# Nanobody mutations at the surface of a STAS domain

The target, a STAS domain-containing protein from Nitrospirota, poses a mixed chemical problem: its strands, loops and helical surface place hydrophobic side chains among charged and polar groups. A binder must cover the former while compensating the latter for the water they lose.

Target sequence: MMTEPSGTNTPQAQAENPRHLAPIGDLSIFEAGEFKEALVKLMANEGLVSLDLSNVDRVDTAAIQLMLAARKQARMLVMGIPEDLQDKLKQLGFTGQLSE

Starting nanobody: AVQLQASGGGFVQPGGSLRLSCAASGFTFSSALMGWFRQAPGKEREFVSAINSRRGTTYYADSVKGRFTISRDNSKNTVYLQMNSLRAEDTATYYCARFGKYAILGDGAEDYVDVWGQGTQVTVSS

Folding the sequences together gives this model.
Amino acid sequence: MMTEPSGTNTPQAQAENPRHLAPIGDLSIFEAGEFKEALVKLMANEGLVSLDLSNVDRVDTAAIQLMLAARKQARMLVMGIPEDLQDKLKQLGFTGQLSE
Amino acid sequence: AVQLQASGGGFVQPGGSLRLSCAASGFTFSSALMGWFRQAPGKEREFVSAINSRRGTTYYADSVKGRFTISRDNSKNTVYLQMNSLRAEDTATYYCARFGKYAILGDGAEDYVDVWGQGTQVTVSS
Repeated sequence: MMTEPSGTNTPQAQAENPRHLAPIGDLSIFEAGEFKEALVKLMANEGLVSLDLSNVDRVDTAAIQLMLAARKQARMLVMGIPEDLQDKLKQLGFTGQLSE
Repeated sequence: AVQLQASGGGFVQPGGSLRLSCAASGFTFSSALMGWFRQAPGKEREFVSAINSRRGTTYYADSVKGRFTISRDNSKNTVYLQMNSLRAEDTATYYCARFGKYAILGDGAEDYVDVWGQGTQVTVSS
């Protein structure tokens, strides 16, 4: 439900589109540097951001830790978590920590 | 060679509809994040819409939400933009695009495009 706030001229209200990071492929230790840089760019502005994982194939512990750290630092919705990644998160003990 | 061929532009009255198509070749289309941008005369190219590959998650600029629908057909390597309830301010050259691996969609999304198609003109006028 899109309910506009009653206030006009709010300082954060720039008529801008929401920002969404949508990585493709593997997020392993080999990609961790690039993925971290992308997360930093996503979080560079204040406000709600999203991370869409629906096109991610493999995720290792390094990438999971980066995503958990990003969620602690910014208002981030993590969405589109593939079923096999959900299973890995459960096996590694991260159940619910990346929940949408 | 990676190529994106956009088509389906034309002249239409306000309130009308058009469907744009973008045929892709030279890459694995089914794993690609694809989108549409537009550029009106004298303005910067702006993000219109994107569609992710696997679940078909769609993203829209606020100015087109509810009027435009992006879709894809992986068997034809084609992305579509159905444009309904067209307005004069939708007049622009529309560009199909393929995004890179770590695209941030929304304002500034053009910086994350790695392949641009040729434009197709959409003109909305009485």

All structures and binding effects described here are computed, and however reasonable they seem, none has been measured. Residues are numbered sequentially along each chain, not by an antibody scheme. Mutations are always in the nanobody, and each mutant is built on and compared with the current lead, initially the starting design.

## 1. R54K + K101V

R54 in CDR2 forms a salt bridge with target D57 and contacts N55, while K101 in CDR3 pairs its backbone with target I24 and rests against it. The mutant comes out far behind in the prediction. It has no reliable placement; losing the salt bridge may contribute, but the mutations cannot be separated.

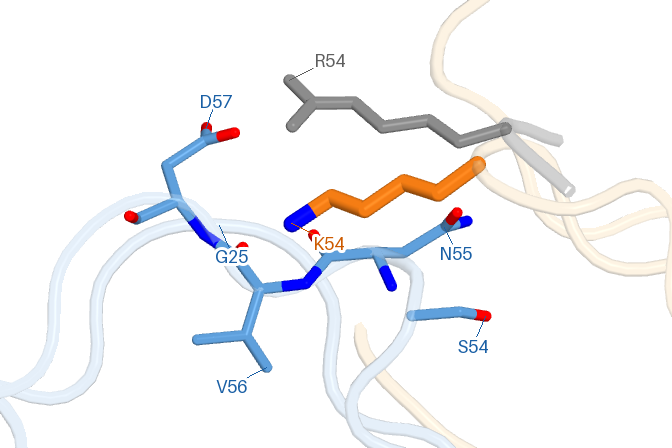
R54K overlaid on the earlier pose, with the old side chain gray, the new one orange and target residues, including N55 and D57, blue. These views use one predicted model apiece and draw its polar contacts as dashes; the text goes by what most predictions agree on, which may be fewer bonds.

## 2. S31L + I104Y

S31 in CDR1 grazes target I24 and N55; I104 in CDR3 sits among target R19, L21, K41 and L42. The pair is predicted to be deleterious. The nanobody shifts, L31 finds no stable partner, Y104 lies against target L21 and P23, and binder N52 loses its original hydrogen bonds. Tyrosine may be too bulky for the isoleucine site.

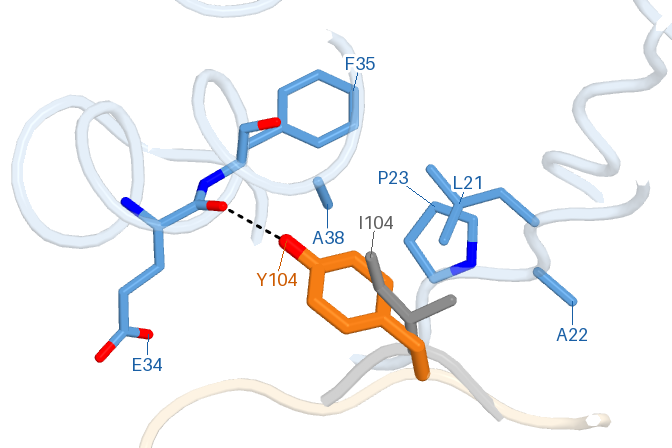
I104Y near target L21 and P23, with the old binder overlaid on the new pose.

## 3. N52L + D107P

N52 in CDR2 hydrogen-bonds to target D52, S54 and N55, and D107 in CDR3 lies near the like-charged target E16. This mutant outperforms the starting design in silico and becomes the current lead. L52 settles against target A22, D52 and N55, while P107 brushes target N17 and R19. Relief of repulsion, added nonpolar contact or both could explain the gain.

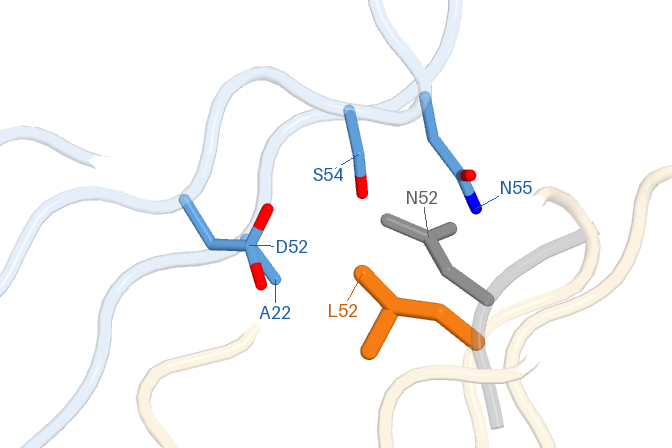
N52L beside target A22, D52, S54 and N55.

## 4. S53N + Y59N

In CDR2, S53 hydrogen-bonds to target N55, while Y59 lies against target H20 and hydrogen-bonds to D52. The result is a poorer predicted binder. The asparagines only skim target N55 and H20, suggesting that neither has the geometry to replace the lost bonds.

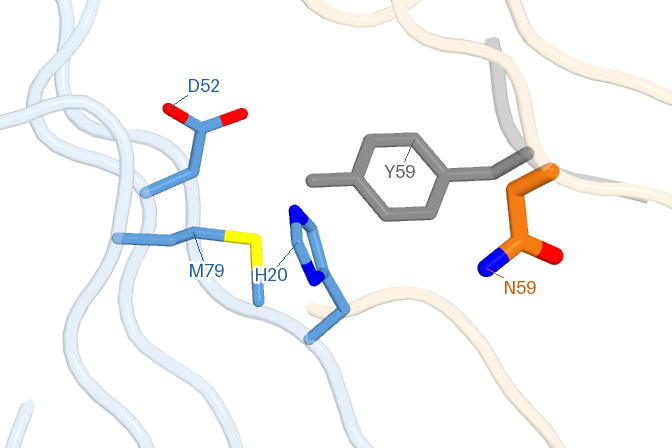
Y59N with target H20, D52 and M79.

## 5. R54S + T57H

R54 contacts target N55, V56 and D57, whereas its CDR2 neighbour T57 scarcely reaches target D52. The combination is predicted to be neutral and is not kept. Binder S54 hydrogen-bonds to target S54 and N55, and H57 bonds to and leans on target D52. These contacts may offset the lost salt bridge, which appears dispensable here.

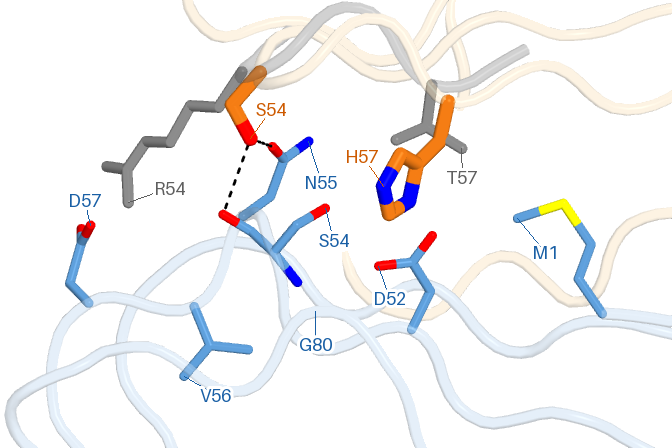
R54S + T57H near target D52, S54, N55 and D57.

## 6. Y102V + L105Y

In CDR3, Y102 nestles among target P23, L27, E34, F35 and A38, and L105 pairs its backbone with target H20. The mutant underperforms badly in silico. In a shifted pose, V102 reaches only target P23 and E34, and Y105 touches target H20 and A22 without the backbone bond. An underfilled pocket and disrupted pairing are both plausible causes.

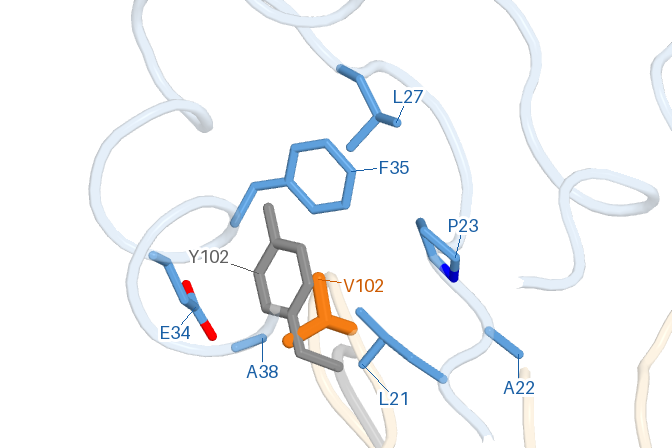
Y102V among target P23, L27, E34, F35 and A38.

## 7. Y59S + I104Q

Y59 engages target H20 and D52, and I104 occupies the patch around target L21 and L42. Replacing both is predicted to be strongly deleterious. No dependable pose emerges. Serine probably lacks the reach of tyrosine, and glutamine would bring a polar amide to a greasy surface.

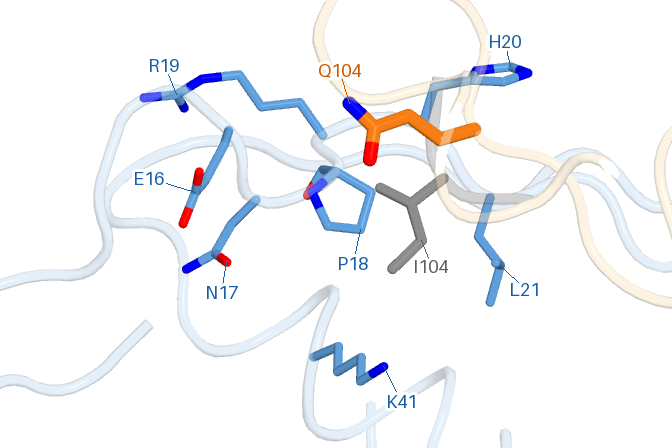
I104Q with target R19, H20, L21 and K41.

## 8. L33M + Y59H

L33 in CDR1 lightly touches target A22 and I24, while Y59 meets target H20 and D52. The prediction puts this mutant far behind. M33 rests on target A22, and H59 stays against target H20 but lacks the hydrogen bond to D52. That loss may matter, although the contacts hardly explain so large a drop.

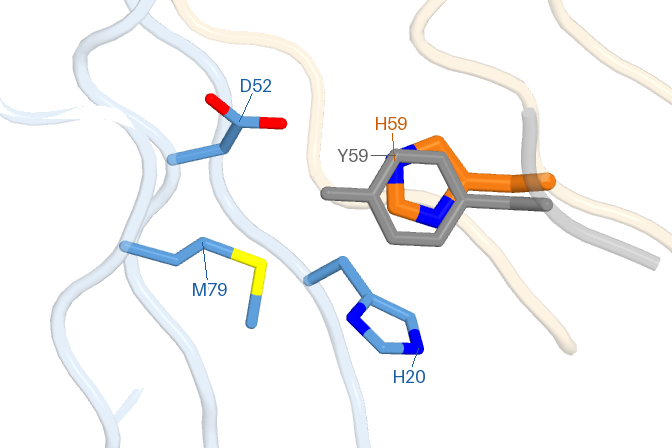
Y59H beside target H20, D52 and M79.

## 9. Y59E + P107L

Y59 bonds to target D52 and covers H20; P107 sits at the fringe of target N17 and R19. The mutant is a far poorer predicted binder. Its placement is uncertain, but glutamate could be repelled by target D52, and leucine removes proline's restraint on the loop.

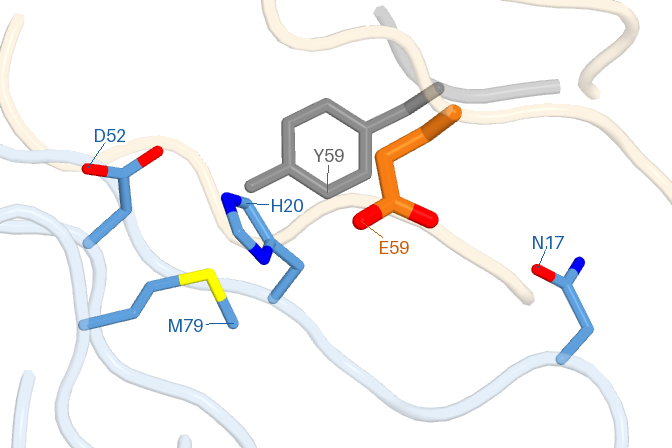
Y59E with target N17, H20, D52 and M79.

## 10. S31R + Y102F

S31 makes only glancing contact with target I24, and Y102 fills the pocket between target P23 and the helix bearing F35. The pair comes out ahead in the prediction and is carried forward. R31 forms a salt bridge with target D57, while F102 keeps the tyrosine's partners and adds target E31. The benefit may come from charge pairing, easier burial of a ring without a hydroxyl, or both.

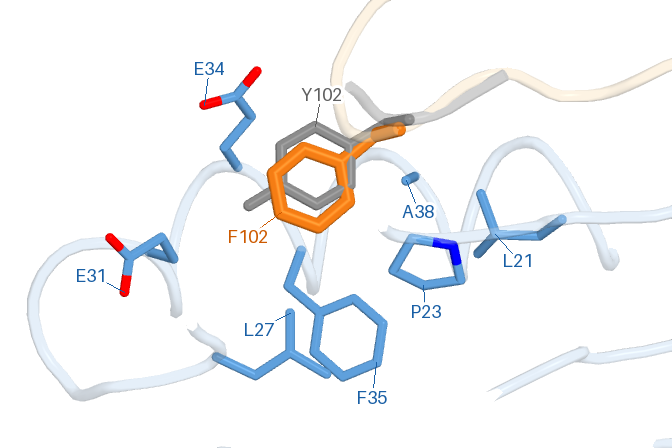
Y102F among target P23, L27, E31, E34, F35 and A38.

## 11. R31Q + F102K

R31 pairs with target D57, and F102 contacts the pocket lined by target P23, L27 and F35. In silico, the mutant greatly underperforms the current lead. It cannot be placed with confidence. Glutamine cannot form the salt bridge, and lysine would probably be costly to bury where the ring sits.

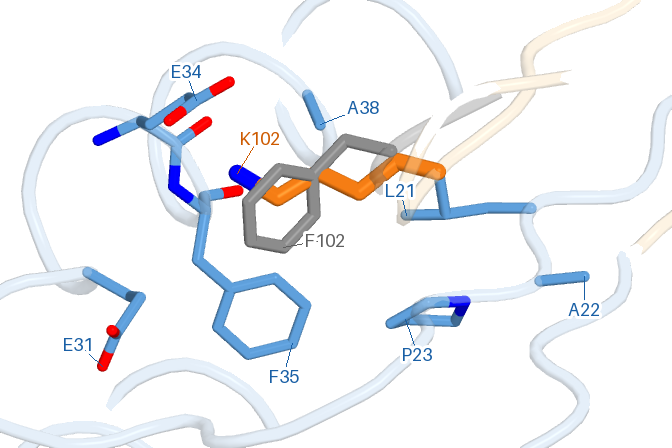
F102K overlaid on the earlier pose, near target P23, E34 and F35.

## 12. R31T + A32L

R31 supplies the charge opposite target D57, and the adjacent A32 grazes target I24. These mutations are predicted to be deleterious. Both new residues merely brush target I24, and binder L52 loses contact with target D52. The salt bridge seems to be surrendered with nothing in return.

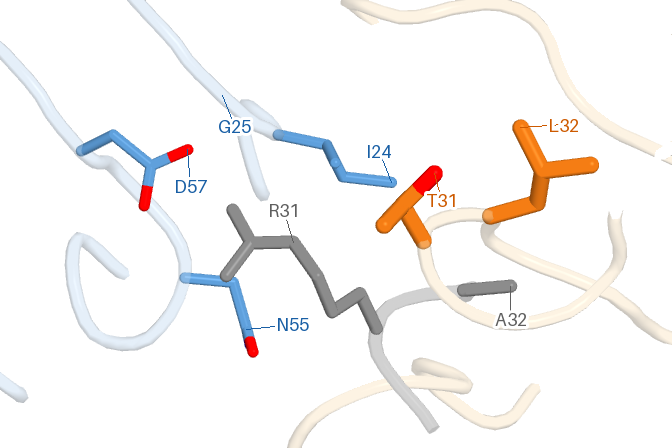
R31T + A32L near target I24, N55 and D57.

## 13. L52H + K101W

L52 lies against target D52 and N55, while K101 shares a backbone hydrogen bond with target I24. This mutant falls far behind in the prediction. With no trustworthy pose, the cause is unclear, though either ring might crowd a close-fitting part of the interface.

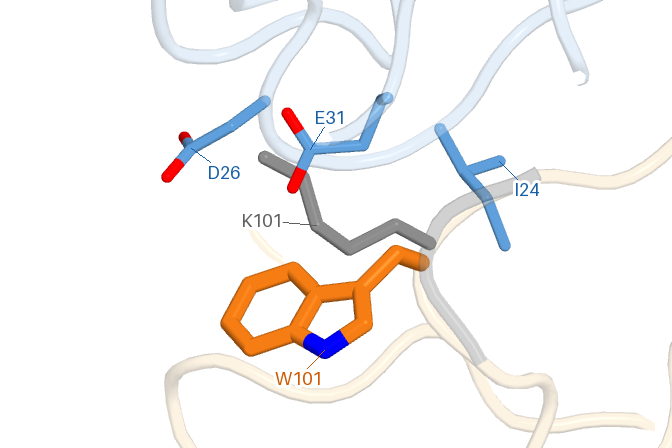
K101W with target I24, D26 and E31.

## 14. L33A + I104L

L33 only skims target A22 and I24, and I104 contacts target L21, K41 and L42. The mutant is a better predicted binder and becomes the current lead. A33 fits against target I24, and L104 keeps the isoleucine's partners. Elsewhere, binder D111 gains a salt bridge to target K41, Y112 meets target A38, and F102 trades target E31 and A38 for L21. A smaller residue and altered branching may together let CDR3 seat more closely.

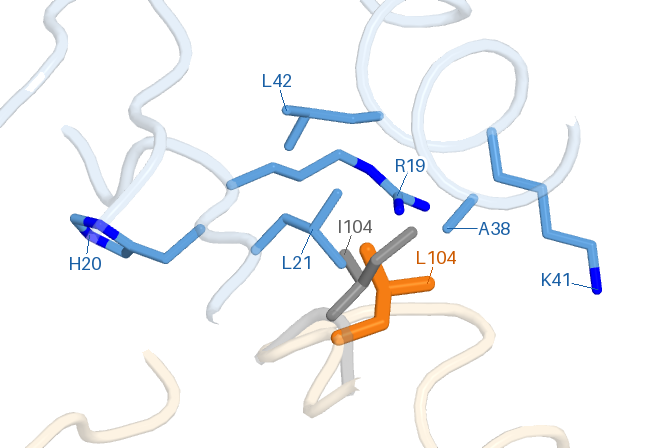
I104L beside target L21, K41 and L42.

## 15. P107W + Y112N

P107 now rests on target R19 and bonds to it through the backbone, while Y112 in CDR3 covers target A38 and K41. The predicted effect is strongly deleterious. The pose shifts, W107 lands on target I24 and N55, N112 has no lasting contact, and binder D111 loses its salt bridge. Added bulk at one position and a missing ring at the other may unseat the loop.

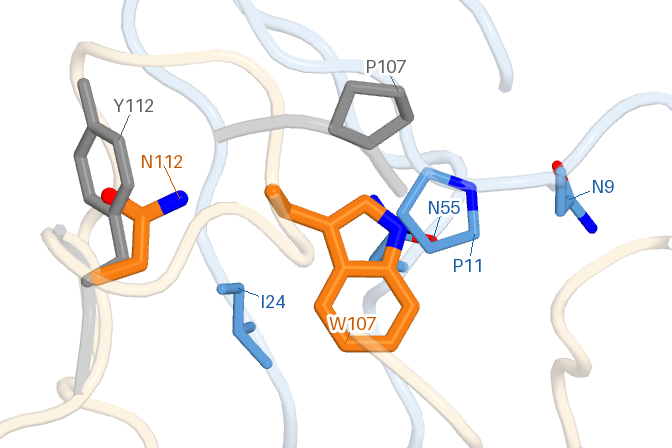
P107W + Y112N with target I24 and N55, the old binder overlaid on the new pose.

## 16. L104V + P107G

L104 reaches target L21, K41 and L42, and P107 holds target R19. The mutant underperforms by a wide margin in silico. V104 contacts target P18 instead, and G107 only grazes target E16 to P18. Valine may be too short for the patch, and glycine may leave the loop too flexible.

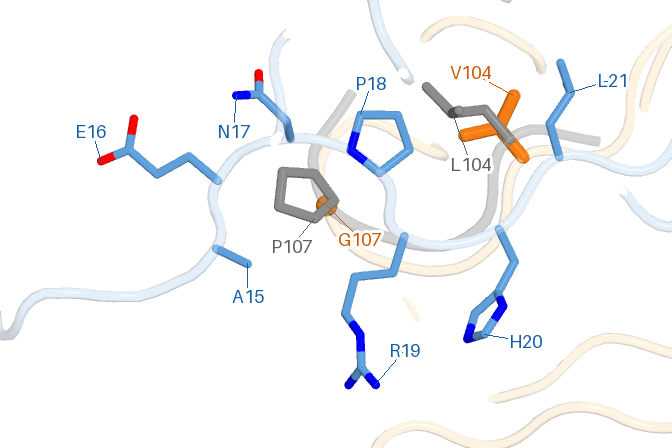
L104V + P107G along target residues A15 to L21.

## 17. P107D + D111Y

P107 contacts target R19, and D111 in CDR3 pairs with target K41. This mutant is a much poorer predicted binder. It adopts a different pose, with D107 unengaged and Y111 just reaching target T3 and I24. Losing the salt bridge and restoring an acid near target E16 could both disfavor the previous arrangement.

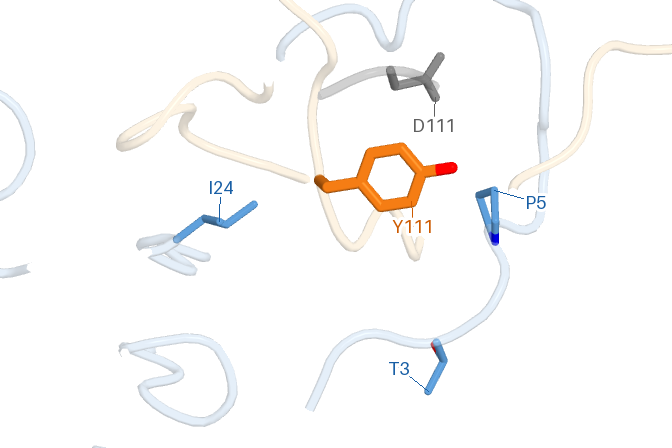
D111Y near target T3, P5 and I24, with the old binder overlaid on the new pose.

## Final design and the target's preferences

Mutant 14 is the best design overall and comes out far ahead of the start in the prediction. It carries S31R + L33A + N52L + Y102F + I104L + D107P, and its interface is modelled with confidence.

Final sequence: AVQLQASGGGFVQPGGSLRLSCAASGFTFSRAAMGWFRQAPGKEREFVSAILSRRGTTYYADSVKGRFTISRDNSKNTVYLQMNSLRAEDTATYYCARFGKFALLGPGAEDYVDVWGQGTQVTVSS

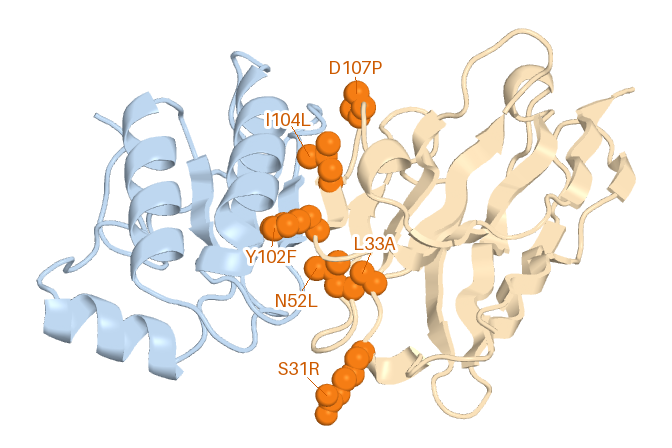
The final complex, with the target pale blue, the binder pale orange and side chains that differ from the start as orange spheres.

The predictions favor a CDR3 whose backbone at 101, 103 and 105 pairs with target I24, A22 and H20. Its side chains supply an aromatic ring at 102 for the pocket around target P23 and F35, leucine or isoleucine at 104 against target L21 and L42, and proline at 107 beside target R19. An acid at 111 and a ring at 112 engage the target helix at K41 and A38.

In CDR2, they favor tyrosine at 59 for target H20 and D52, leucine at 52, and hydrogen bonds from 53 and 54 to target N55. In CDR1, the preferred designs have alanine at 33 and arginine at 31, although that arginine's salt bridge is not among the final contacts.

Mutants fare poorly in silico when they replace Y59, remove the ring at 102, put a shorter, polar or aromatic residue at 104, or give up K101 or P107. Because every mutation is tested with a partner, these single-position preferences remain inferences.